Designing a minibinder against a bacterial deoxycytidine triphosphate deaminase

The starting design was an 81-residue minibinder that laid two helices against the target, a bacterial deoxycytidine triphosphate deaminase.

Target sequence: MILTDKEIRDLCEKNDMISPFKEEALQSESYDLGIGDMVYVTDKNLRELDLKNEDTLNRLYKEYNIPDEGFLLKPKECVLVSLKEVLNIPENINAHIRPRTRFIRAGLEISSQQLNSTYHGILKIRLSNFLDVPIRIYKGLKICQIIFEELKEVPTKEKQYKNKKNATYQNEKEFRGPKLDPELQKKADEIVRQLLGD

Starting binder sequence: SDQEAANAAEIRRLRRLVRMGKKLLKEVAKMTNKQHRHYLRVSIRKGLRAGRAQMVELAEANGEDGSGYLDESDDAVADDD

Predicted structure:
Amino acid sequence: MILTDKEIRDLCEKNDMISPFKEEALQSESYDLGIGDMVYVTDKNLRELDLKNEDTLNRLYKEYNIPDEGFLLKPKECVLVSLKEVLNIPENINAHIRPRTRFIRAGLEISSQQLNSTYHGILKIRLSNFLDVPIRIYKGLKICQIIFEELKEVPTKEKQYKNKKNATYQNEKEFRGPKLDPELQKKADEIVRQLLGD
Amino acid sequence: SDQEAANAAEIRRLRRLVRMGKKLLKEVAKMTNKQHRHYLRVSIRKGLRAGRAQMVELAEANGEDGSGYLDESDDAVADDD
């Protein structure tokens, strides 16, 4: 069953399901998510993306800070943006990212994706400009919404996302912003791992 | 009993980890990158919540009141700009 505003608010207060939580972003059965600090632009020097060649996958994007005056998404350009919110999906909840209707109608394609229970991280969302004019995007702009569904049963421990060694988004548990403090990140990861019993 | 002693030892280990996590929250609060700071804050709070819940469970298994382990007073810091 889809969670409503009261259930979403409660889980954010109790479990940091969406953080930071802003009441003005909460809708009747969804929550509006905003663009964070980073944009990831396709490397123009990459001649081919070979899905079997990890070197081409690792070089696919160059990362930039989104400037305060906004980032200009050129006609036909496809980028990733980081979201602002940290997500922490409970073990009995599945989540979906949906584009906001306002931006679909403007010609901005926004990727949809499912989030497994136990996902913890900051999502990257694909934005594609289908117009013949540039679209200016800003930090904080509410571009998509998240919807939560209660699972009938908690998935088995072996199949839970947090326990998968080769999960596609395993690296999203690590913050990748510029000027990282690796020592502080390492300390936090180790303490959290021990507290969670992993 | 041996089980009660093992539970008490685990509580002491978890208490040490919770203290370390609380100290780390204070260091994280000083970070200038808002998104990285926020990510670490959420991650650490998740661990603290789990560790505290485990200490309550272990204390109750030993026939003790574990409710004092749930004190989160140092975890919540207003950080919105």

The binder's first helix used L17, M20, L24 and V28 to cover a target helix running from L184 to L195. Its second helix also met that helix, set Y39 and V42 against the target's strand residue V86, and formed salt bridges from R45 and R49 to the target's loop residue D16.

All structures and effects on binding described here were predicted by a model, not measured in a laboratory. Each step was compared with the parent sequence, meaning the best design up to that point. Replacements always refer to binder residues.

Step 1. K46L replaced a second-helix lysine that hydrogen-bonded to the target's N88 and touched its L196. The variant ranked worse and was dropped. Leucine lay against the target's D16 and N88, while the binder's V42 and R49 lost contacts with the target's H120 and N15, respectively. The missing hydrogen bond may have contributed in this setting.

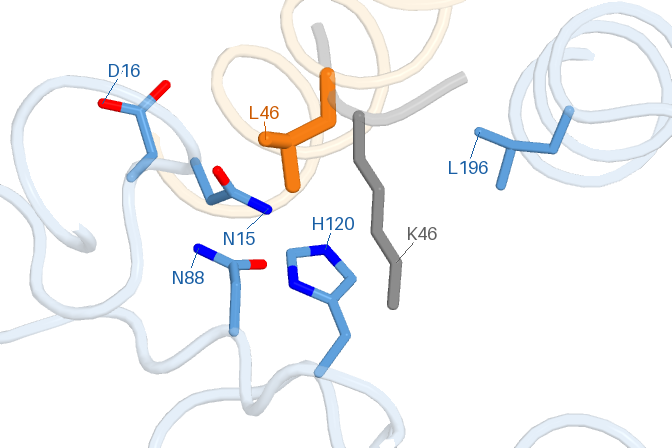
K46L near target D16, N88, H120 and L196, with the old side chain gray, the new one orange and target residues blue. Each close-up shows one of several predicted models, with close polar atoms joined by dashes; the description keeps to bonds found in a majority of the models.

Step 2. Q54R changed a second-helix glutamine with no lasting target contact. It scored level with the parent sequence, which was retained. Arginine found no partner either, which probably explains the indifference despite small shifts elsewhere.

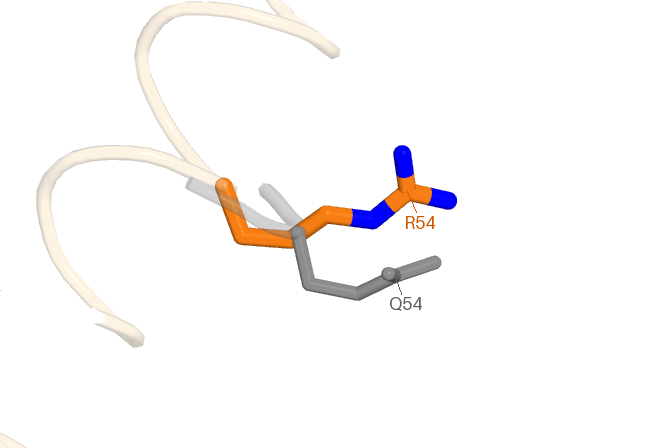
Q54R, with no target residue near enough to draw.

Step 3. I44Q, K46Q and R49F altered the second helix, where I44 touched the target's A188, K46 bonded to its N88, and R49 engaged its K14 backbone, N15 and D16. The variant ranked far worse and was discarded. The model could not place it reliably. Losing a salt bridge and making a hydrophobic contact polar were both plausible causes.

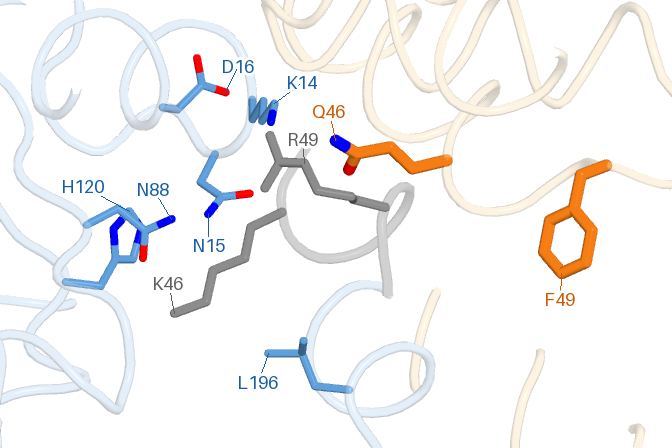
R49F and K46Q overlaid on the parent's pose, near target K14, N15, D16 and N88.

Step 4. R13L and L14M changed first-helix residues that grazed the target's Q194 and L195. H36W replaced a second-helix histidine that touched the target's L180 and hydrogen-bonded to its Q185. This combination scored far below the parent sequence and was dropped. Its binding mode was uncertain. Tryptophan may have crowded the histidine's site, although that replacement was not isolated.

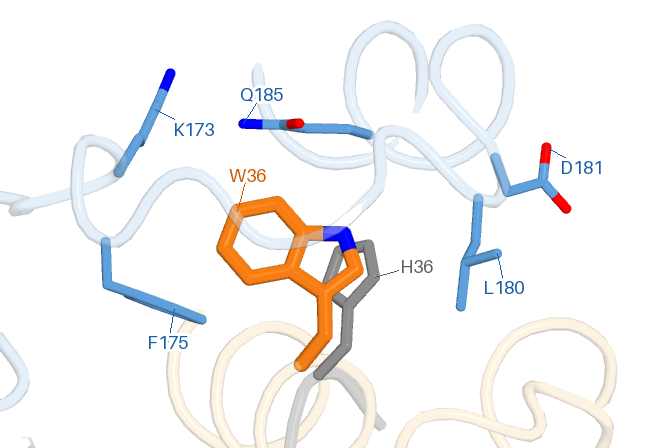
H36W near target F175, L180, D181 and Q185.

Step 5. Q35A, R45K, G47Y and A50S all fell in the second helix. Q35 had bonded to the target's L83 backbone and touched its I122, R45 had paired with its D16, and G47 and A50 had brushed its L195 and L196. The result ranked far worse, leaving the parent sequence in place. No dependable pose emerged. Alanine could not supply glutamine's hydrogen bond, and tyrosine may have been too large for a glycine's space.

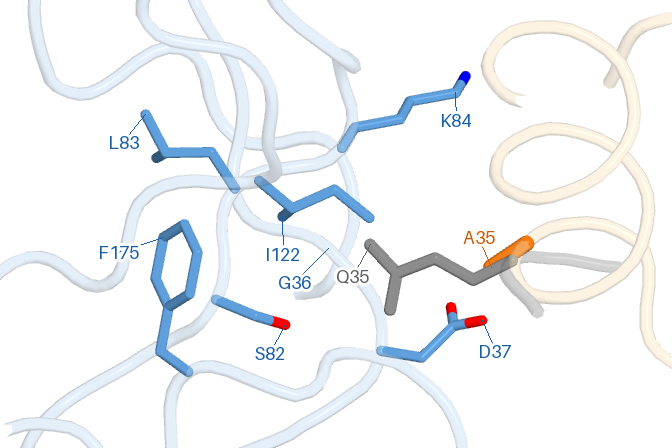
Q35A near target L83, K84, I122 and F175.

Step 6. H38A, I44L and K46L were combined in the second helix. H38 had hydrogen-bonded to the target's S19 and touched its P20 and V86, I44 had met its A188, and K46 had bonded to its N88. The variant ranked far better and became the parent sequence. A38 only skimmed V86, L44 kept the A188 contact, and L46 now lay against the target's H120. Elsewhere, the binder's N33 bonded to the target's P178 backbone, Y39 reached the target's F175, and R41 formed a salt bridge with the target's D16. Since K46L alone had ranked worse, the gain apparently depended on one or both companions, perhaps because they let the helix settle differently.

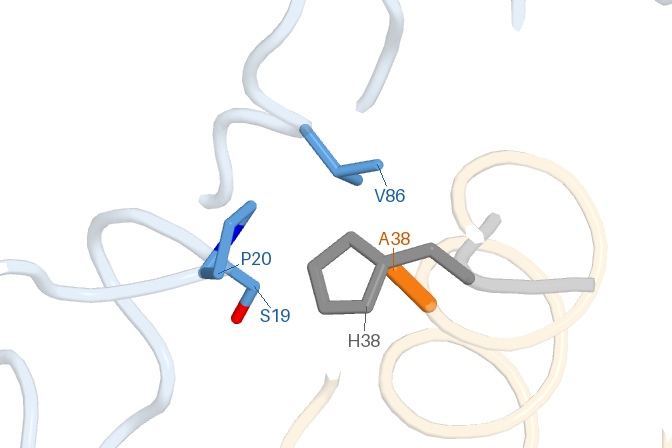
H38A near target S19, P20 and V86.

Step 7. N33L replaced the loop asparagine that bonded to the target's P178 backbone and touched its L180. In the second helix, S43E changed a serine close to the target's H120 and V192, and R49Q removed a partner of its D16 and N15. Together they scored far below the parent sequence and were abandoned. The model found no convincing placement, possibly because a hydrogen bond and a salt bridge went while a negative charge entered the interface.

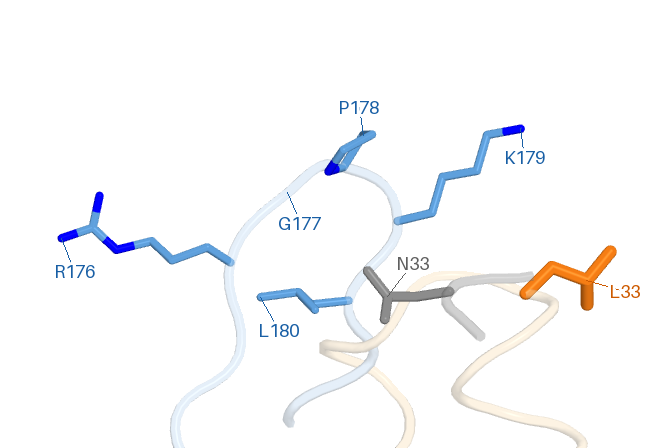
N33L overlaid on the parent's pose, near target R176, P178 and L180.

Step 8. N33H changed only the loop asparagine that met the target's P178 backbone and L180. It ranked better and was carried forward. Histidine kept the L180 contact and bonded instead to the backbone of the target's R176. A ring that could still donate a hydrogen bond seemed to suit this target loop.

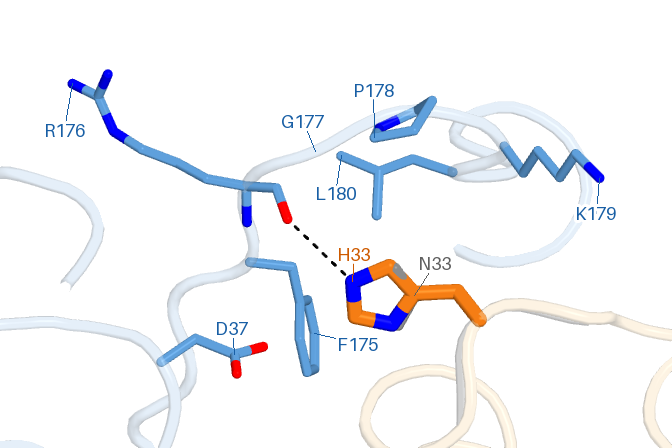
N33H near target F175, R176, P178 and L180.

Step 9. G21A in the first helix, T32K in the loop, and A50S and E57A in the second helix changed peripheral positions. G21 had grazed the target's I191, T32 its K179, and A50 its L195 and L196, while E57 had no lasting contact. The ranking was essentially unchanged, so the parent sequence stayed. S50 bonded to the target's L195 backbone, as did the binder's Q54, but the binder's L40 lost the target's L184. Small gains and losses may have cancelled.

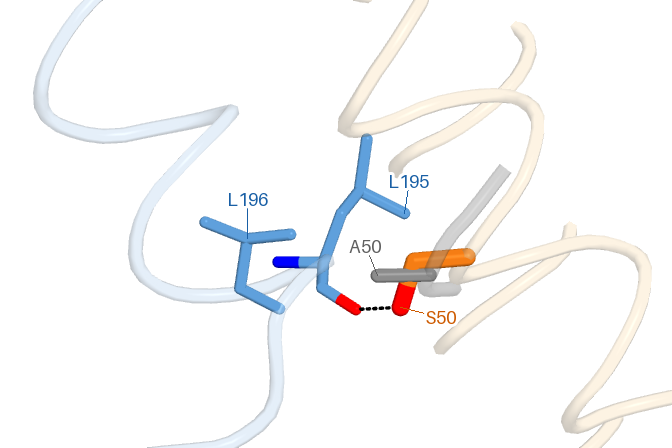
A50S near target L195 and L196.

Step 10. V42T replaced a second-helix valine nestled against the target's D16, V86 and N88. The variant scored below the parent sequence and was not kept. Threonine retained D16 and hydrogen-bonded to the target's H120, but lost V86 and N88. The two side chains have similar shapes, so the site probably preferred a methyl group to a hydroxyl.

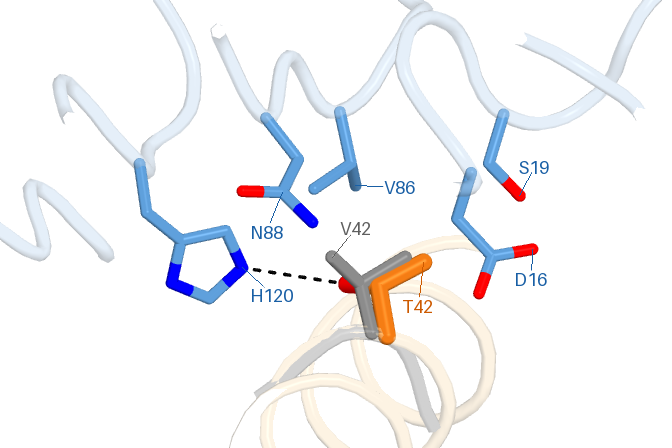
V42T near target D16, V86, N88 and H120.

Step 11. E27M changed a first-helix neighbor of the target's L184, alongside H36Y, L40H and R45L in the second helix. H36 had touched the target's F175, L180 and D181 and bonded to its Q185, L40 had covered its L184 and Q185, and R45 had paired with its D16. This set ranked far worse and was dropped. Its position on the target was unresolved. Several established contacts were disturbed at once, so no single replacement could be blamed.

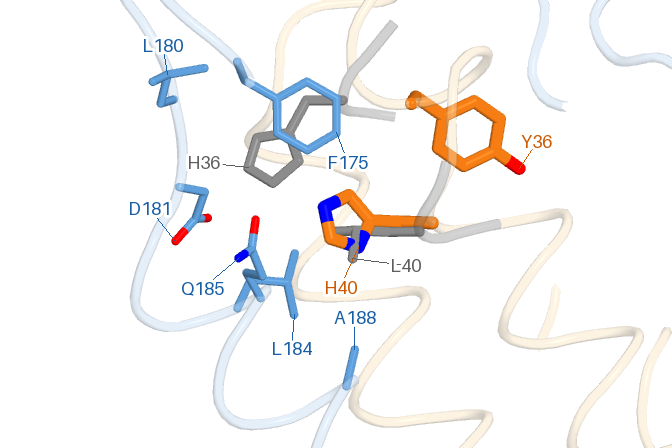
H36Y and L40H overlaid on the parent's pose, near target F175, L180, L184 and Q185.

Step 12. L14M and V28A in the first helix came with L40R in the second and D81N at the binder's end. L14 had brushed the target's L195, V28 and L40 had both touched its L184, and the D81 backbone had bonded to its K22. The variant scored far below the parent sequence and was discarded. M14 met L195 more fully and R40 formed a salt bridge with the target's D189. However, A28 and R40 largely withdrew from L184, and the bonds to the target's K22 and R176 disappeared. The new charge pair apparently could not offset these losses.

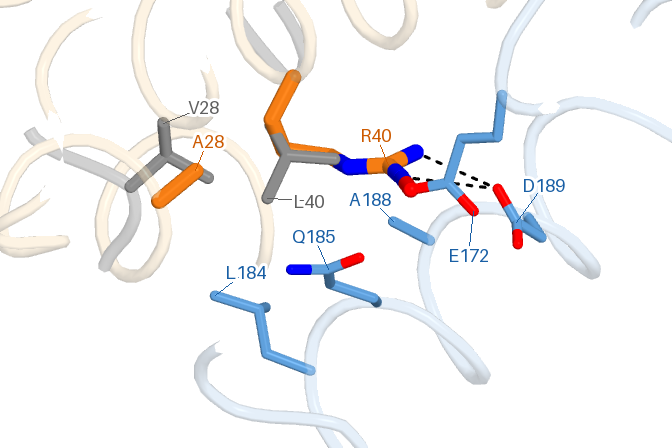
L40R and V28A near target L184, Q185, A188 and D189.

Step 13. V28R changed the first-helix valine on the target's L184. In the second helix, R41I removed a salt bridge to the target's D16, V42I enlarged the valine against its D16, V86 and N88, and L48V shortened a leucine near its L195. The combination ranked far worse and was set aside. No reliable pose was obtained. Adding charge beside L184 while removing it beside D16 may have mismatched both patches.

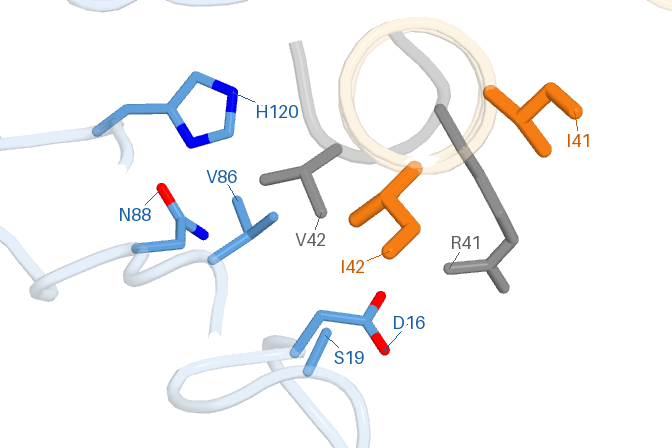
V42I and R41I near target D16, V86, N88 and H120.

Step 14. R13S changed a first-helix residue at the edge of the target's Q194. H36R, R41L and L46W replaced the second-helix partners of the target's L180 and Q185, its D16, and its H120, respectively. The variant fell far below the parent sequence in score and was not retained. The model could not settle on a placement. Bulkier residues at 36 and 46, or the missing salt bridge, could have been responsible.

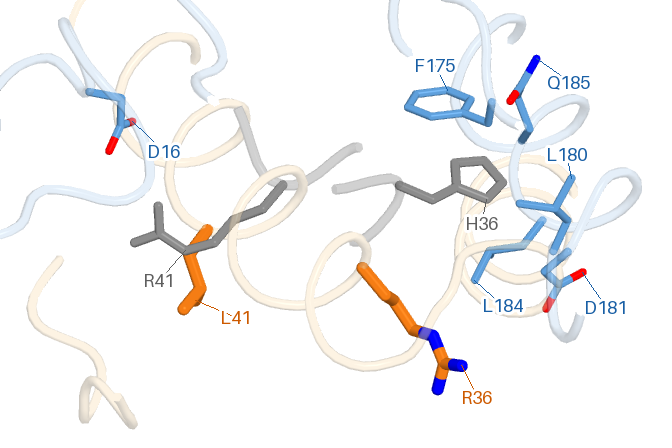
H36R and R41L overlaid on the parent's pose, near target D16, F175, L180 and Q185.

Step 15. Q54R was tried on the current parent sequence, where this second-helix glutamine still lacked a stable partner. It ranked about equally and was not adopted. The binder's H33 gained a contact with the target's F175, but arginine itself again stayed clear of the target, probably leaving its charge little to do.

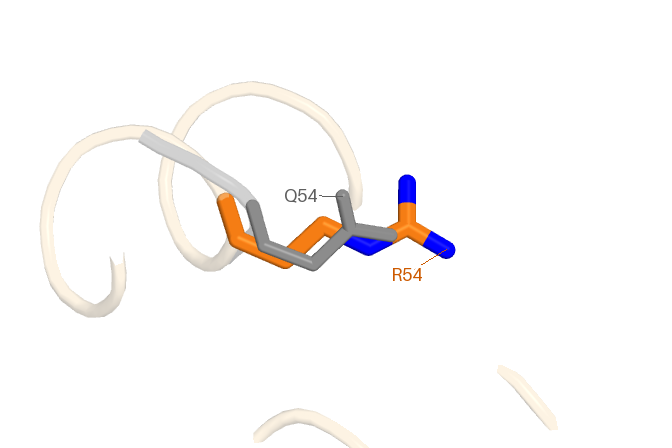
Q54R, with no target residue within drawing distance.

Step 16. V18I and E27R in the first helix accompanied A38W and A50S in the second. V18 had grazed the target's L195, E27 had touched its L184, A38 had skimmed its V86, and A50 had brushed its L195 and L196. The variant ranked better and became the parent sequence. W38 lay against the target's S19 and P20, the binder's L24 gained the target's L184 and A188, and H33 reached the target's F175. I18 and S50 remained marginal, while R27 kept L184 but sat near the like charge of the target's K187. Tryptophan against proline was an appealing explanation, though no variant isolated it.

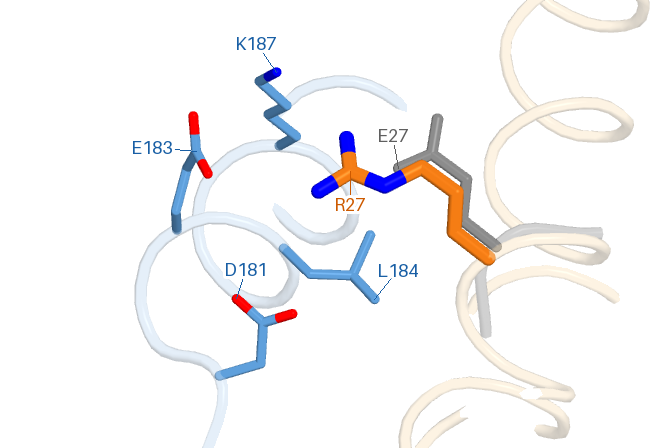
E27R near target D181, E183, L184 and K187.

The design from step 16 was the best overall and ranked far better than the start, with a confidently predicted interface. It carried V18I, E27R, N33H, H38W, I44L, K46L and A50S.

Final binder sequence: SDQEAANAAEIRRLRRLIRMGKKLLKRVAKMTHKQHRWYLRVSLRLGLRSGRAQMVELAEANGEDGSGYLDESDDAVADDD

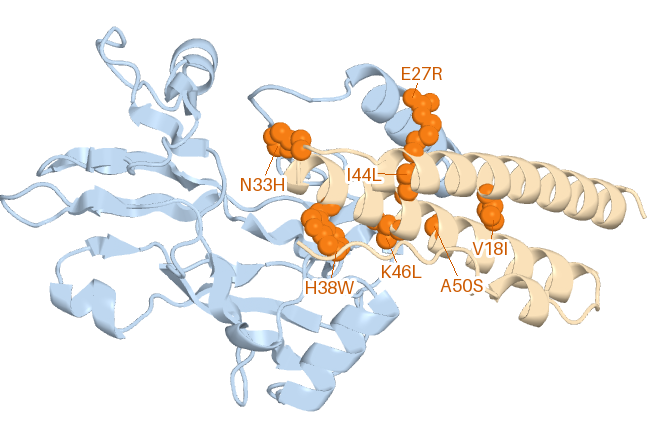
The final complex, with the target pale blue, the binder pale orange and side chains differing from the start as orange spheres.

The predictions favored hydrophobic cover for the target helix from L184 to L195, supplied by the binder's L17, M20, L24, V28, M31 and L44. The target's acidic D16 was met by binder arginines at 41, 45 and 49. Along the target loop from F175 to L180, histidine at binder position 33 outranked asparagine, and H36 touched the same loop while bonding to the target's Q185. The binder's Q35 bonded to the backbone of the target's L83 and K84, and Y39 spanned the target's V86, I122 and F175. Binder position 42 preferred valine to threonine. W38 against the target's P20 and L46 against its H120 were supported only in combinations.

The predictions argued against a polar residue at 42 and against K46L alone. Every variant that replaced H36, L40, V28 or an arginine facing D16 ranked far worse, although each carried other replacements too. Arginine at 54 offered nothing, and a new hydrogen bond or salt bridge was no guarantee of stronger predicted binding when existing packing was lost.